Scientist: The target is the ENTH domain of mouse Tepsin, an AP-4 complex accessory subunit: RDRLSFLHRLPILLKGTSDDSIPCPGYLFEEIAKISHESLGSSQCLLEYLLNRLDSSSGHVKLKVLKILLYLCGHGSSSFLLILRRNSALIQEATAFSGPPDPLHGNSLYQKVRAAAQDLGSTLFSDAVPQPPS

The starting antibody Fv, numbered sequentially along each chain, is: VH: QVQLVQSGAEVKKPGSSVKVSCKASGGTFTDGDLSWVRQAPGQGLEYLGWISPFDDVAKYNEKFKGRVTITADKSTSTAYMELSSLRSEDTAVYYCARDDERSIGAGSLEYWGQGTMVTVSS VL: DVVMTQSPLSLPVTLGQPASISCRSSQSVNLVANTSLLYWFQQRPGQSPRRLIYKASNRDSGVPDRFSGSGSGTDFTLKISRVEAEDVGVYYCMQAFRTPPTFGQGTKLEIK

Predicted starting complex, target first:
């Protein structure tokens, strides 16, 4: 039931997480956040989709997903945030995302992915680990 | 490098409409939201709305909803803002501004046009 | 709408001295704990605004390192460590956490 309802929203998610350098349009962040407020089931489907896309080898897809997840930390439902906190492994992997220098852009895409993952991780686990002094 | 060039100054009568253009160059037109911001003489900055040129979806500040229309034309890399039912308090410089890739949501506004003065007088 | 309040509104400064501009929001503009959707712009006389700082503390490319941003939540500061003549203008903070984005009233920096 929630899975069928979620499938009607898939076109906006595909548009927002496409494998290209075109940034997710600003209005789609708001539309995606609305999905998280519809039901617990919709939040579970949304997170499942986003984590599956985050597992992509594409730095473009990873960066778009991480930005959407960051947006959802501030604008998504409490239910979504709770289940996101329980599913941290792919976010932690993204903090170390790397590869050979891109011929056009060098390491900048990898750096952006890592930075977004670090921002997300610090929010998700801020209660657990204080920043070290240095 | 992104550059935004706006249409020239306009003088309008109350009750009429104005349409300001913003031509983008130096990047891919669909790579970022484009926003419109105005500044009345001697005053601060006020956000009107924005558009995704990728799929032509526009959003508006509720204060101006119903009077402002924002559009984009991919074939000319040009965005437009039309403000209707003009009043003297709409006298302002109108800027287009463009988000960069650092945006999360709308409104990072890294690149700005030169501004277009719109004067509304009888 | 989120209200952005700047102080001071007028800031006369001696060349070479530091300057500090405060920006306060009516509600938190943090997207996440370490990311505030808070931006600083400079508008020199007769010119368009120019972004200096994104996400509270990150300098844009080509912005001199004498400019720095700090703060989180509702309280933000723009600092200029050594004011130069080209720094004259009006400085605006802006939040982009809630639509519509909203600006502070502006702080006019002048050399005395």
């Amino acid at each position: 039931r929630d899975r069928l309802s979620f499938l009607h929203r898939l076109p906006i998610l595909l548009k927002g997480t496409s494998d290209d350098s075109i940034p997710c349009p600003g209005y789609l962040f708001e539309e995606i956040a609305k999905i998280s407020h519809e039901s617990l089931g919709s939040s579970q489907c949304l997170l499942e989709y986003l984590l599956n896309r985050l597992d992509s080898s594409s730095g473009h897809v990873k960066l778009k997903v991480l930005k959407i997840l960051l947006y959802l930390c501030g604008h998504g439902s409490s239910s979504f945030l709770l289940i996101l906190r329980r599913n941290s492994a792919l976010i932690q992997e993204a903090t170390a995302f790397s590869g050979p220098p891109d011929p056009l852009h060098g390491n900048s895409l990898y750096q952006k992915v890592r930075a977004a993952a670090q921002d997300l991780g610090s929010t998700l686990f801020s209660d657990a680990v204080p920043q070290p002094p240095s | 490098q992104v550059q935004l060039v706006q249409s020239g100054a306009e003088v309008k009568k109350p009750g009429s409409s104005v349409k300001v253009s913003c031509k983008a160059s130096g990047g891919t037109f669909t790579d970022g939201d484009l926003s419109w911001v105005r500044q009345a003489p001697g005053q601060g900055l006020e956000y009107l709305g924005w558009i995704s040129p990728f799929d032509d979806v526009a959003k508006y500040n509720e204060k101006f909803k119903g009077r402002v229309t924002i559009t984009a034309d991919k074939s000319t890399s040009t965005a437009y803002m039309e403000l209707s039912s003009l009043r003297s308090e709409d006298t302002a410089v109108y800027y287009c501004a463009r988000d960069d890739e650092r945006s999360i949501g709308a409104g990072s506004l890294e690149y700005w046009g030169q501004g277009t003065m719109v004067t509304v007088s009888s | 709408d989120v209200v952005m309040t700047q102080s001071p509104l007028s800031l006369p400064v001696t060349l070479g001295q530091p300057a500090s501009i405060s920006c306060r929001s009516s509600q938190s503009v943090n997207l996440v704990a370490n990311t505030s959707l808070l931006y600083w712009f400079q508008q020199r006389p007769g010119q368009s605004p120019r972004r200096l700082i994104y996400k509270a503390s990150n300098r844009d490319s080509g912005v001199p390192d004498r400019f720095s941003g700090s703060g989180s939540g509702t309280d933000f500061t723009l600092k200029i460590s050594r004011v130069e003549a080209e720094d004259v203008g009006v400085y605006y903070c802006m939040q982009a956490f809630r639509t519509p984005p909203t600006f502070g009233q502006g702080t006019k920096l002048e050399i005395k």

Colleague: All structures and binding changes here are predicted, not measured, and reflect how each modelled interface scores.

Scientist: What does heavy W50D do?

Colleague: It scores far below the starting design. Heavy Trp50 only grazes target Tyr27, yet with aspartate the complex cannot be placed reliably. The large ring may support the binding surface in a way a small, charged group cannot.

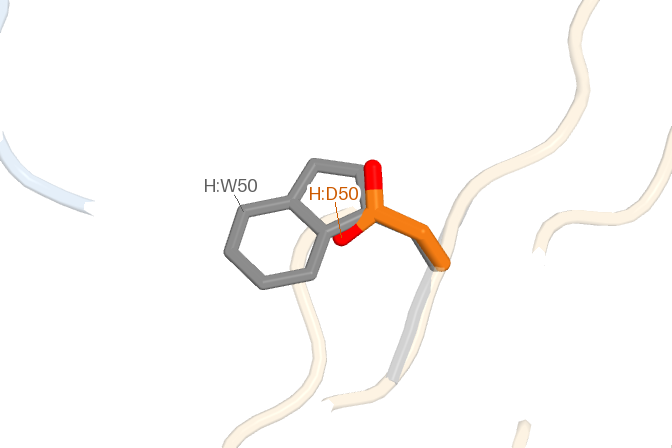
Heavy W50D, with the old binder overlaid on the new pose, the old side chain gray and the new orange; target residues, otherwise blue, are too distant to draw. Here and below, any dashes link polar atoms that lie close in one sampled model; a bond that most other predictions lack is treated as absent in the text.

Scientist: And heavy K59Q?

Colleague: This mutant scores level with the start, which remains the working design. Glutamine rests against target Tyr27 as lysine does, so the charge seems dispensable here. Light Thr99 loses its hydrogen bond to target Glu30 without evident cost.

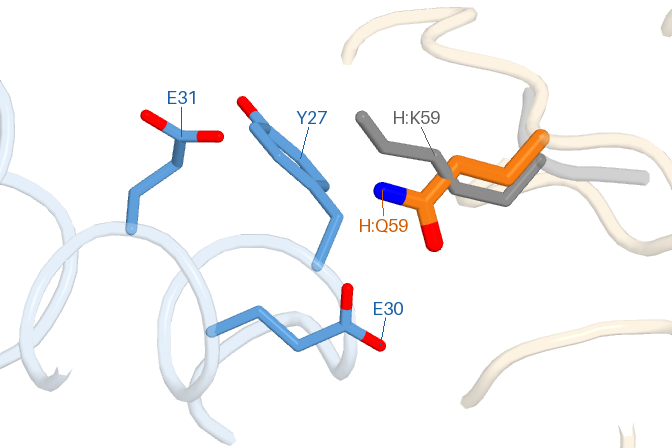
Heavy K59Q beside target Tyr27, Glu30 and Glu31.

Scientist: How about heavy D55E?

Colleague: It falls far below the working design. Heavy Asp55 forms a salt bridge with target Lys15 and lies against target Tyr27, hydrogen-bonding to it. Glutamate gives no dependable binding arrangement. Since the charge is unchanged, the extra length probably spoils a close fit.

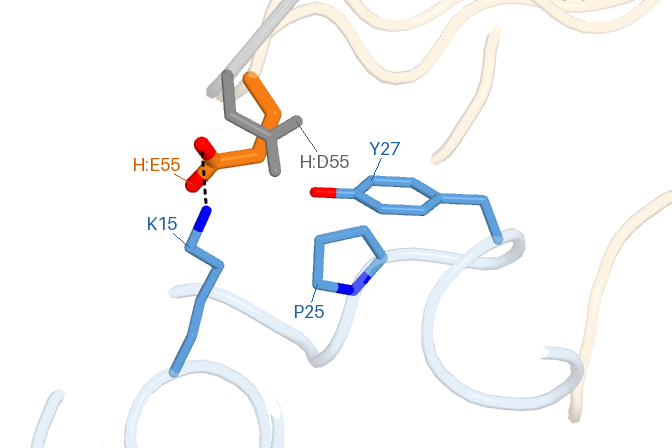
Heavy D55E with target Lys15, Pro25 and Tyr27.

Scientist: What happens with heavy S52Y?

Colleague: The score is essentially unchanged, so serine stays. Tyrosine keeps serine's contact with target Tyr27 and adds Pro25. However, heavy Asp31 shifts from target Pro23 to Ile22, heavy Phe54 leaves that isoleucine, and heavy Lys59 leaves target Tyr27. Gains and losses may cancel.

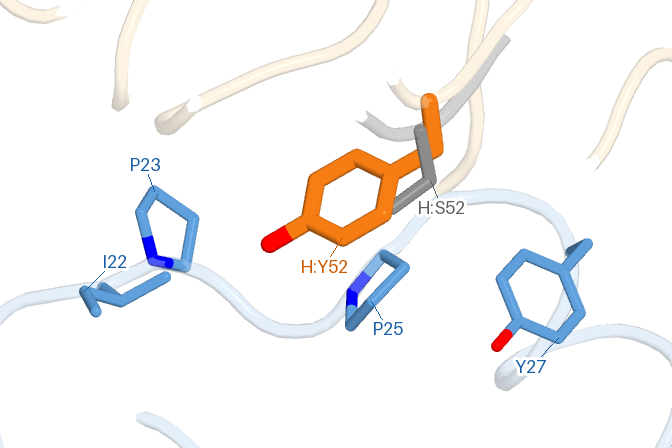
Heavy S52Y near target Ile22, Pro23, Pro25 and Tyr27.

Scientist: And heavy D55Y?

Colleague: That scores below the working design. Tyrosine touches target Lys15, Pro25 and Tyr27 and hydrogen-bonds to the lysine's backbone, but gives up aspartate's salt bridge and hydrogen bond to Tyr27. Heavy Ile104 also loses target Phe29. Taken with glutamate, this suggests the site needs both negative charge and short reach.

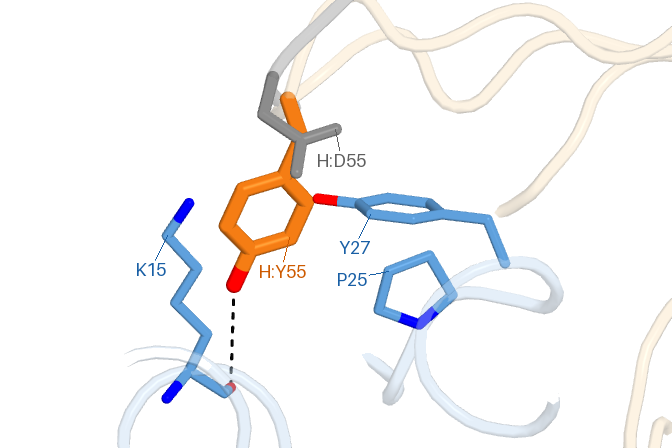
Heavy D55Y alongside target Lys15, Pro25 and Tyr27.

Scientist: What about light N34Y?

Colleague: It scores about the same and is not kept. Asparagine's hydrogen bond to target Ser122 becomes a packing contact. Elsewhere, light Arg98 gains a hydrogen bond to the target Ser134 backbone, while heavy Ile104 loses target Leu70, apparently an even trade.

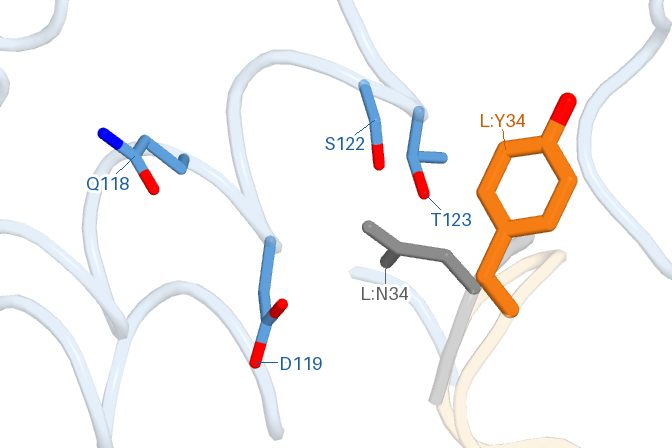
Light N34Y with target Gln118, Asp119, Ser122 and Thr123.

Scientist: How does heavy T30V/light F97S fare?

Colleague: The pair scores below the working design. Valine sits against target Ile22, which threonine only brushes. Light Ser97 keeps the backbone hydrogen bond to target His75 but loses phenylalanine's packing against Gly74 and His75. Light Leu31 also loses its backbone bond to target Gly74, though contacts appear toward the target's C-terminus. The missing ring is a plausible cause, but neither substitution is tested alone.

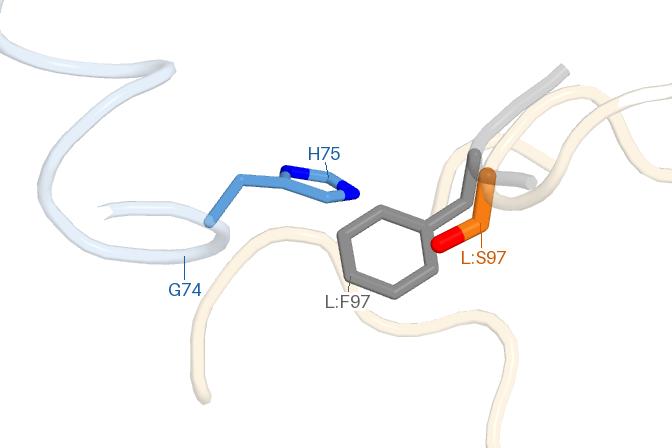
Light F97S beside target Gly74 and His75.

Scientist: And light V32S?

Colleague: It scores above the working design and replaces it. Valine lies against target Cys73 and Thr123; serine keeps the Thr123 contact and hydrogen-bonds to target Asp119. Light Ala33 now meets Thr123 too, and light Asn34 gains a backbone hydrogen bond to Asp119, although heavy Ile104 loses target Leu70. A small hydroxyl donor seems well suited to this polar stretch of helix.

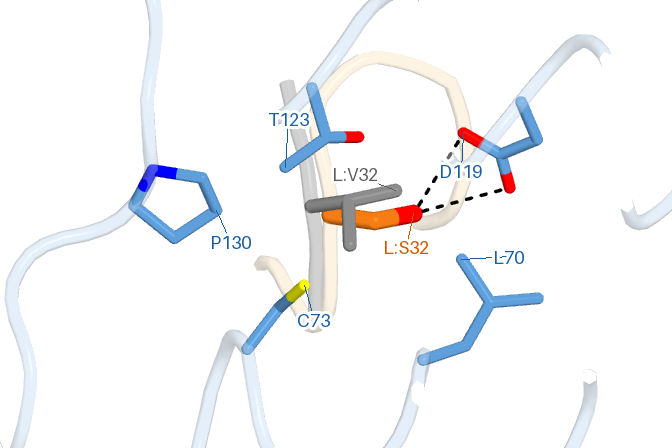
Light V32S near target Cys73, Asp119 and Thr123.

Scientist: What does heavy G105M do?

Colleague: Its score drops far below the working design's. Glycine skims target Gly26, Phe29 and Tyr71, whereas methionine presses against Tyr71. New salt bridges form elsewhere, but the backbone-mediated hydrogen bonds from heavy Asp33 to target Gly26 and heavy Glu101 to target Lys67 disappear. The added bulk probably displaces these loops.

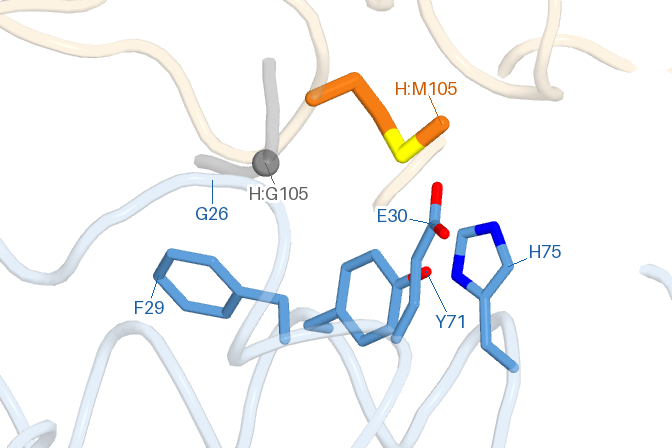
Heavy G105M with target Gly26, Phe29 and Tyr71.

Scientist: How about light S32G?

Colleague: This mutant lands far below the working design. Glycine lacks the side chain that bonds to target Asp119 and touches Thr123, and the predicted complex becomes uncertain. Valine and glycine both trail serine, suggesting that the hydroxyl matters; glycine may also loosen the loop.

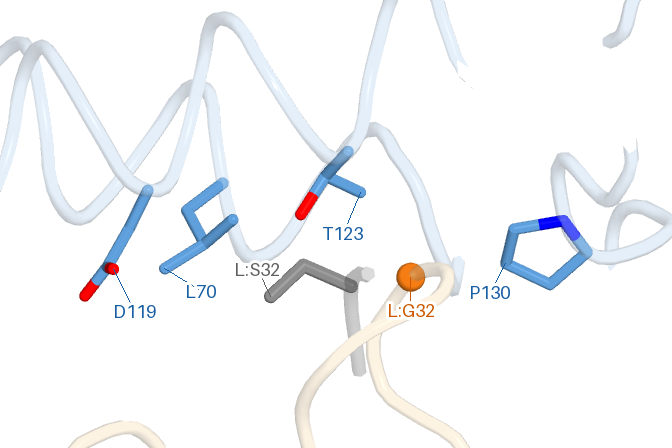
Light S32G beside target Leu70, Asp119 and Thr123.

Scientist: And heavy S52Y, now with light Ser32 present?

Colleague: It scores slightly above the working design and is carried forward. Tyrosine again adds target Pro25 to the Tyr27 contact, and aromatic rings often stack well against proline. Heavy Asp31, Phe54 and Lys59 lose contact with target Pro23, Lys15 and Tyr27, respectively. The contacts do not clearly explain why it helps only now.

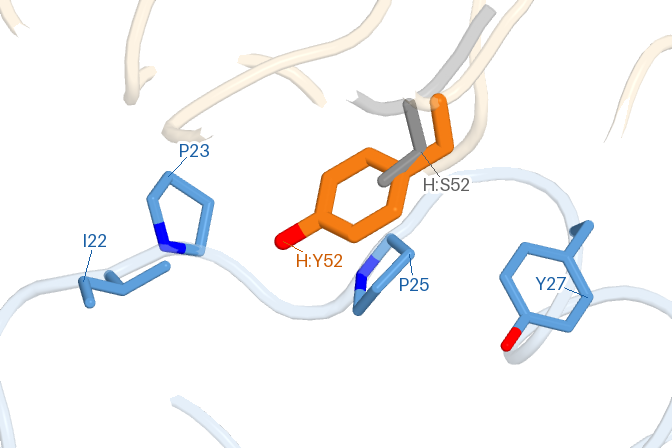
Heavy S52Y with target Ile22, Pro23, Pro25 and Tyr27.

Scientist: What about heavy Y52S/V57I?

Colleague: It roughly ties, so neither substitution is kept. Serine gives up target Pro25, while isoleucine meets target Tyr27 as valine does. Heavy Asp31 regains target Pro23, and heavy Phe54 contacts target Lys15 and Ile22, perhaps compensating for the lost ring.

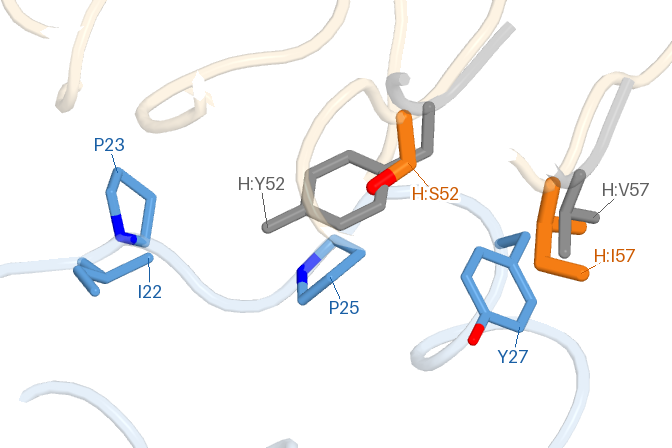
Heavy Y52S/V57I near target Ile22, Pro23, Pro25 and Tyr27.

Scientist: How does heavy K59Y fare?

Colleague: It scores far below the working design, where heavy Lys59 now forms a salt bridge with target Glu30. Tyrosine finds no lasting partner. The hydrogen bonds to target Gly26 and Lys67 vanish, and heavy Arg102 approaches the similarly charged target Lys67 and Lys112. Because glutamine is tolerated in the starting design, the rigid ring may matter more than the lost charge.

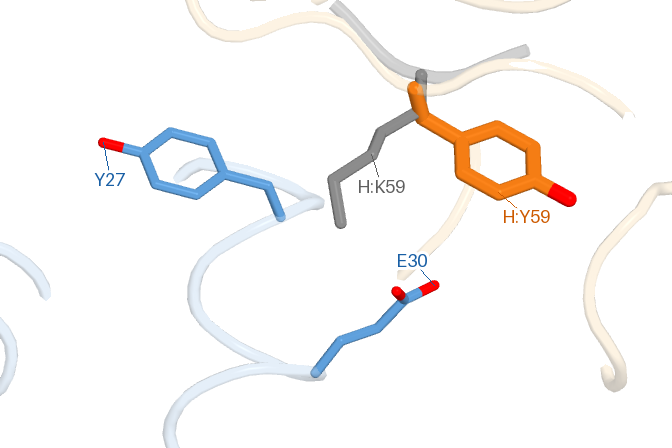
Heavy K59Y beside target Tyr27 and Glu30.

Scientist: And light N34R?

Colleague: It edges slightly above the working design and is kept. Like asparagine, arginine lies against target Asp119 and makes a backbone hydrogen bond to it. It also reaches target Gln118 and hydrogen-bonds to Ser122, so a long, flexible donor may cover this helix a little better.

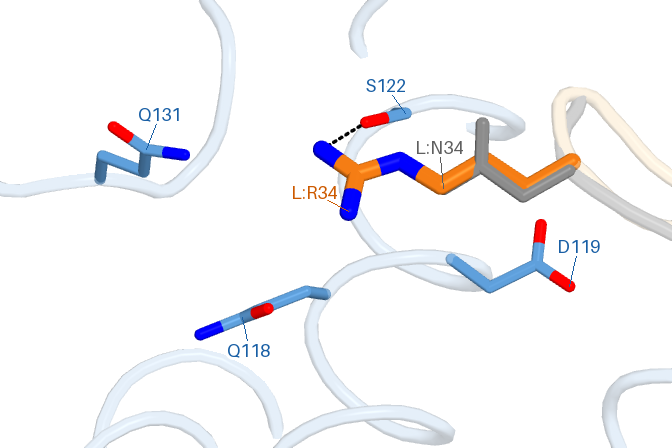
Light N34R with target Gln118, Asp119 and Ser122.

Scientist: What happens with heavy G32Y/F54R?

Colleague: Together they score above the working design, and both stay. Heavy Gly32 has no consistent contact, whereas tyrosine settles against target Pro23. Heavy position 54 stays marginal: phenylalanine brushes target Lys15, and arginine brushes target Ile22. The ring against proline could explain the gain, but the two substitutions' effects cannot be separated.

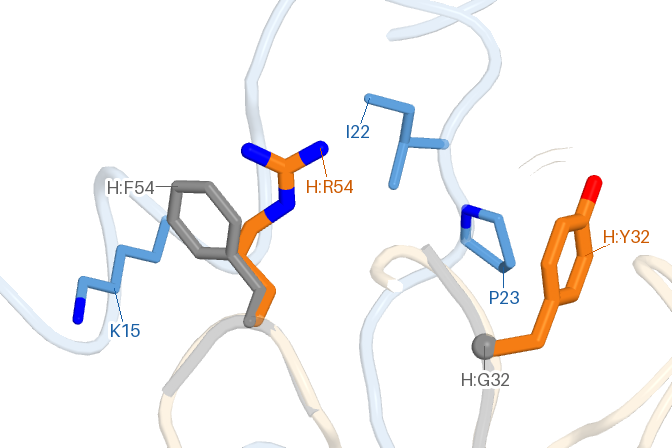
Heavy G32Y/F54R near target Lys15, Ile22 and Pro23.

Scientist: Which design is best overall?

Colleague: The one carrying heavy G32Y/S52Y/F54R and light V32S/N34R, which scores far above the start and has a confidently predicted interface: VH: QVQLVQSGAEVKKPGSSVKVSCKASGGTFTDYDLSWVRQAPGQGLEYLGWIYPRDDVAKYNEKFKGRVTITADKSTSTAYMELSSLRSEDTAVYYCARDDERSIGAGSLEYWGQGTMVTVSS VL: DVVMTQSPLSLPVTLGQPASISCRSSQSVNLSARTSLLYWFQQRPGQSPRRLIYKASNRDSGVPDRFSGSGSGTDFTLKISRVEAEDVGVYYCMQAFRTPPTFGQGTKLEIK

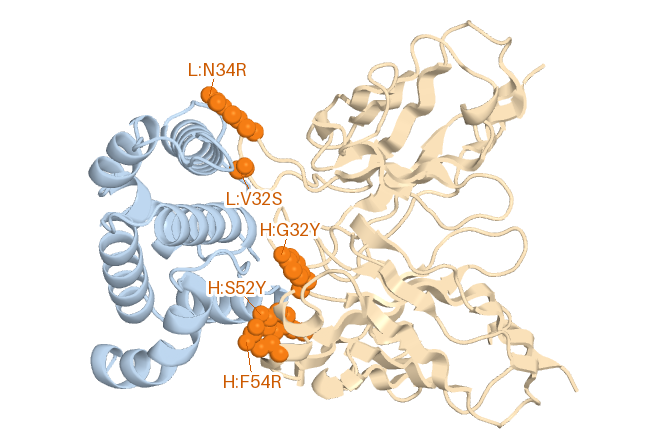
The final complex, with the target pale blue, the binder pale orange and side chains that differ from the start as orange spheres.

Scientist: So what does this target want from a binder?

Colleague: Around target Lys15 and Tyr27, the predictions favor a short acid, aspartate, at heavy 55 and tryptophan at heavy 50. Tyrosines at heavy 32 and 52 cover target Pro23 and Pro25, though the first is tested only in a pair and the second helps slightly at most.

Across the target's Lys67 to His75 surface, the best model retains hydrophobic heavy Ile104, light Leu31 and light Phe97. Near target Asp119, hydrogen-bond donors are favored: serine at light 32 and, more modestly, arginine at light 34.

The predictions argue against enlarging heavy Asp55, replacing heavy Trp50 with an acid, crowding heavy Gly105, putting tyrosine at heavy 59, or removing the hydroxyl of light Ser32.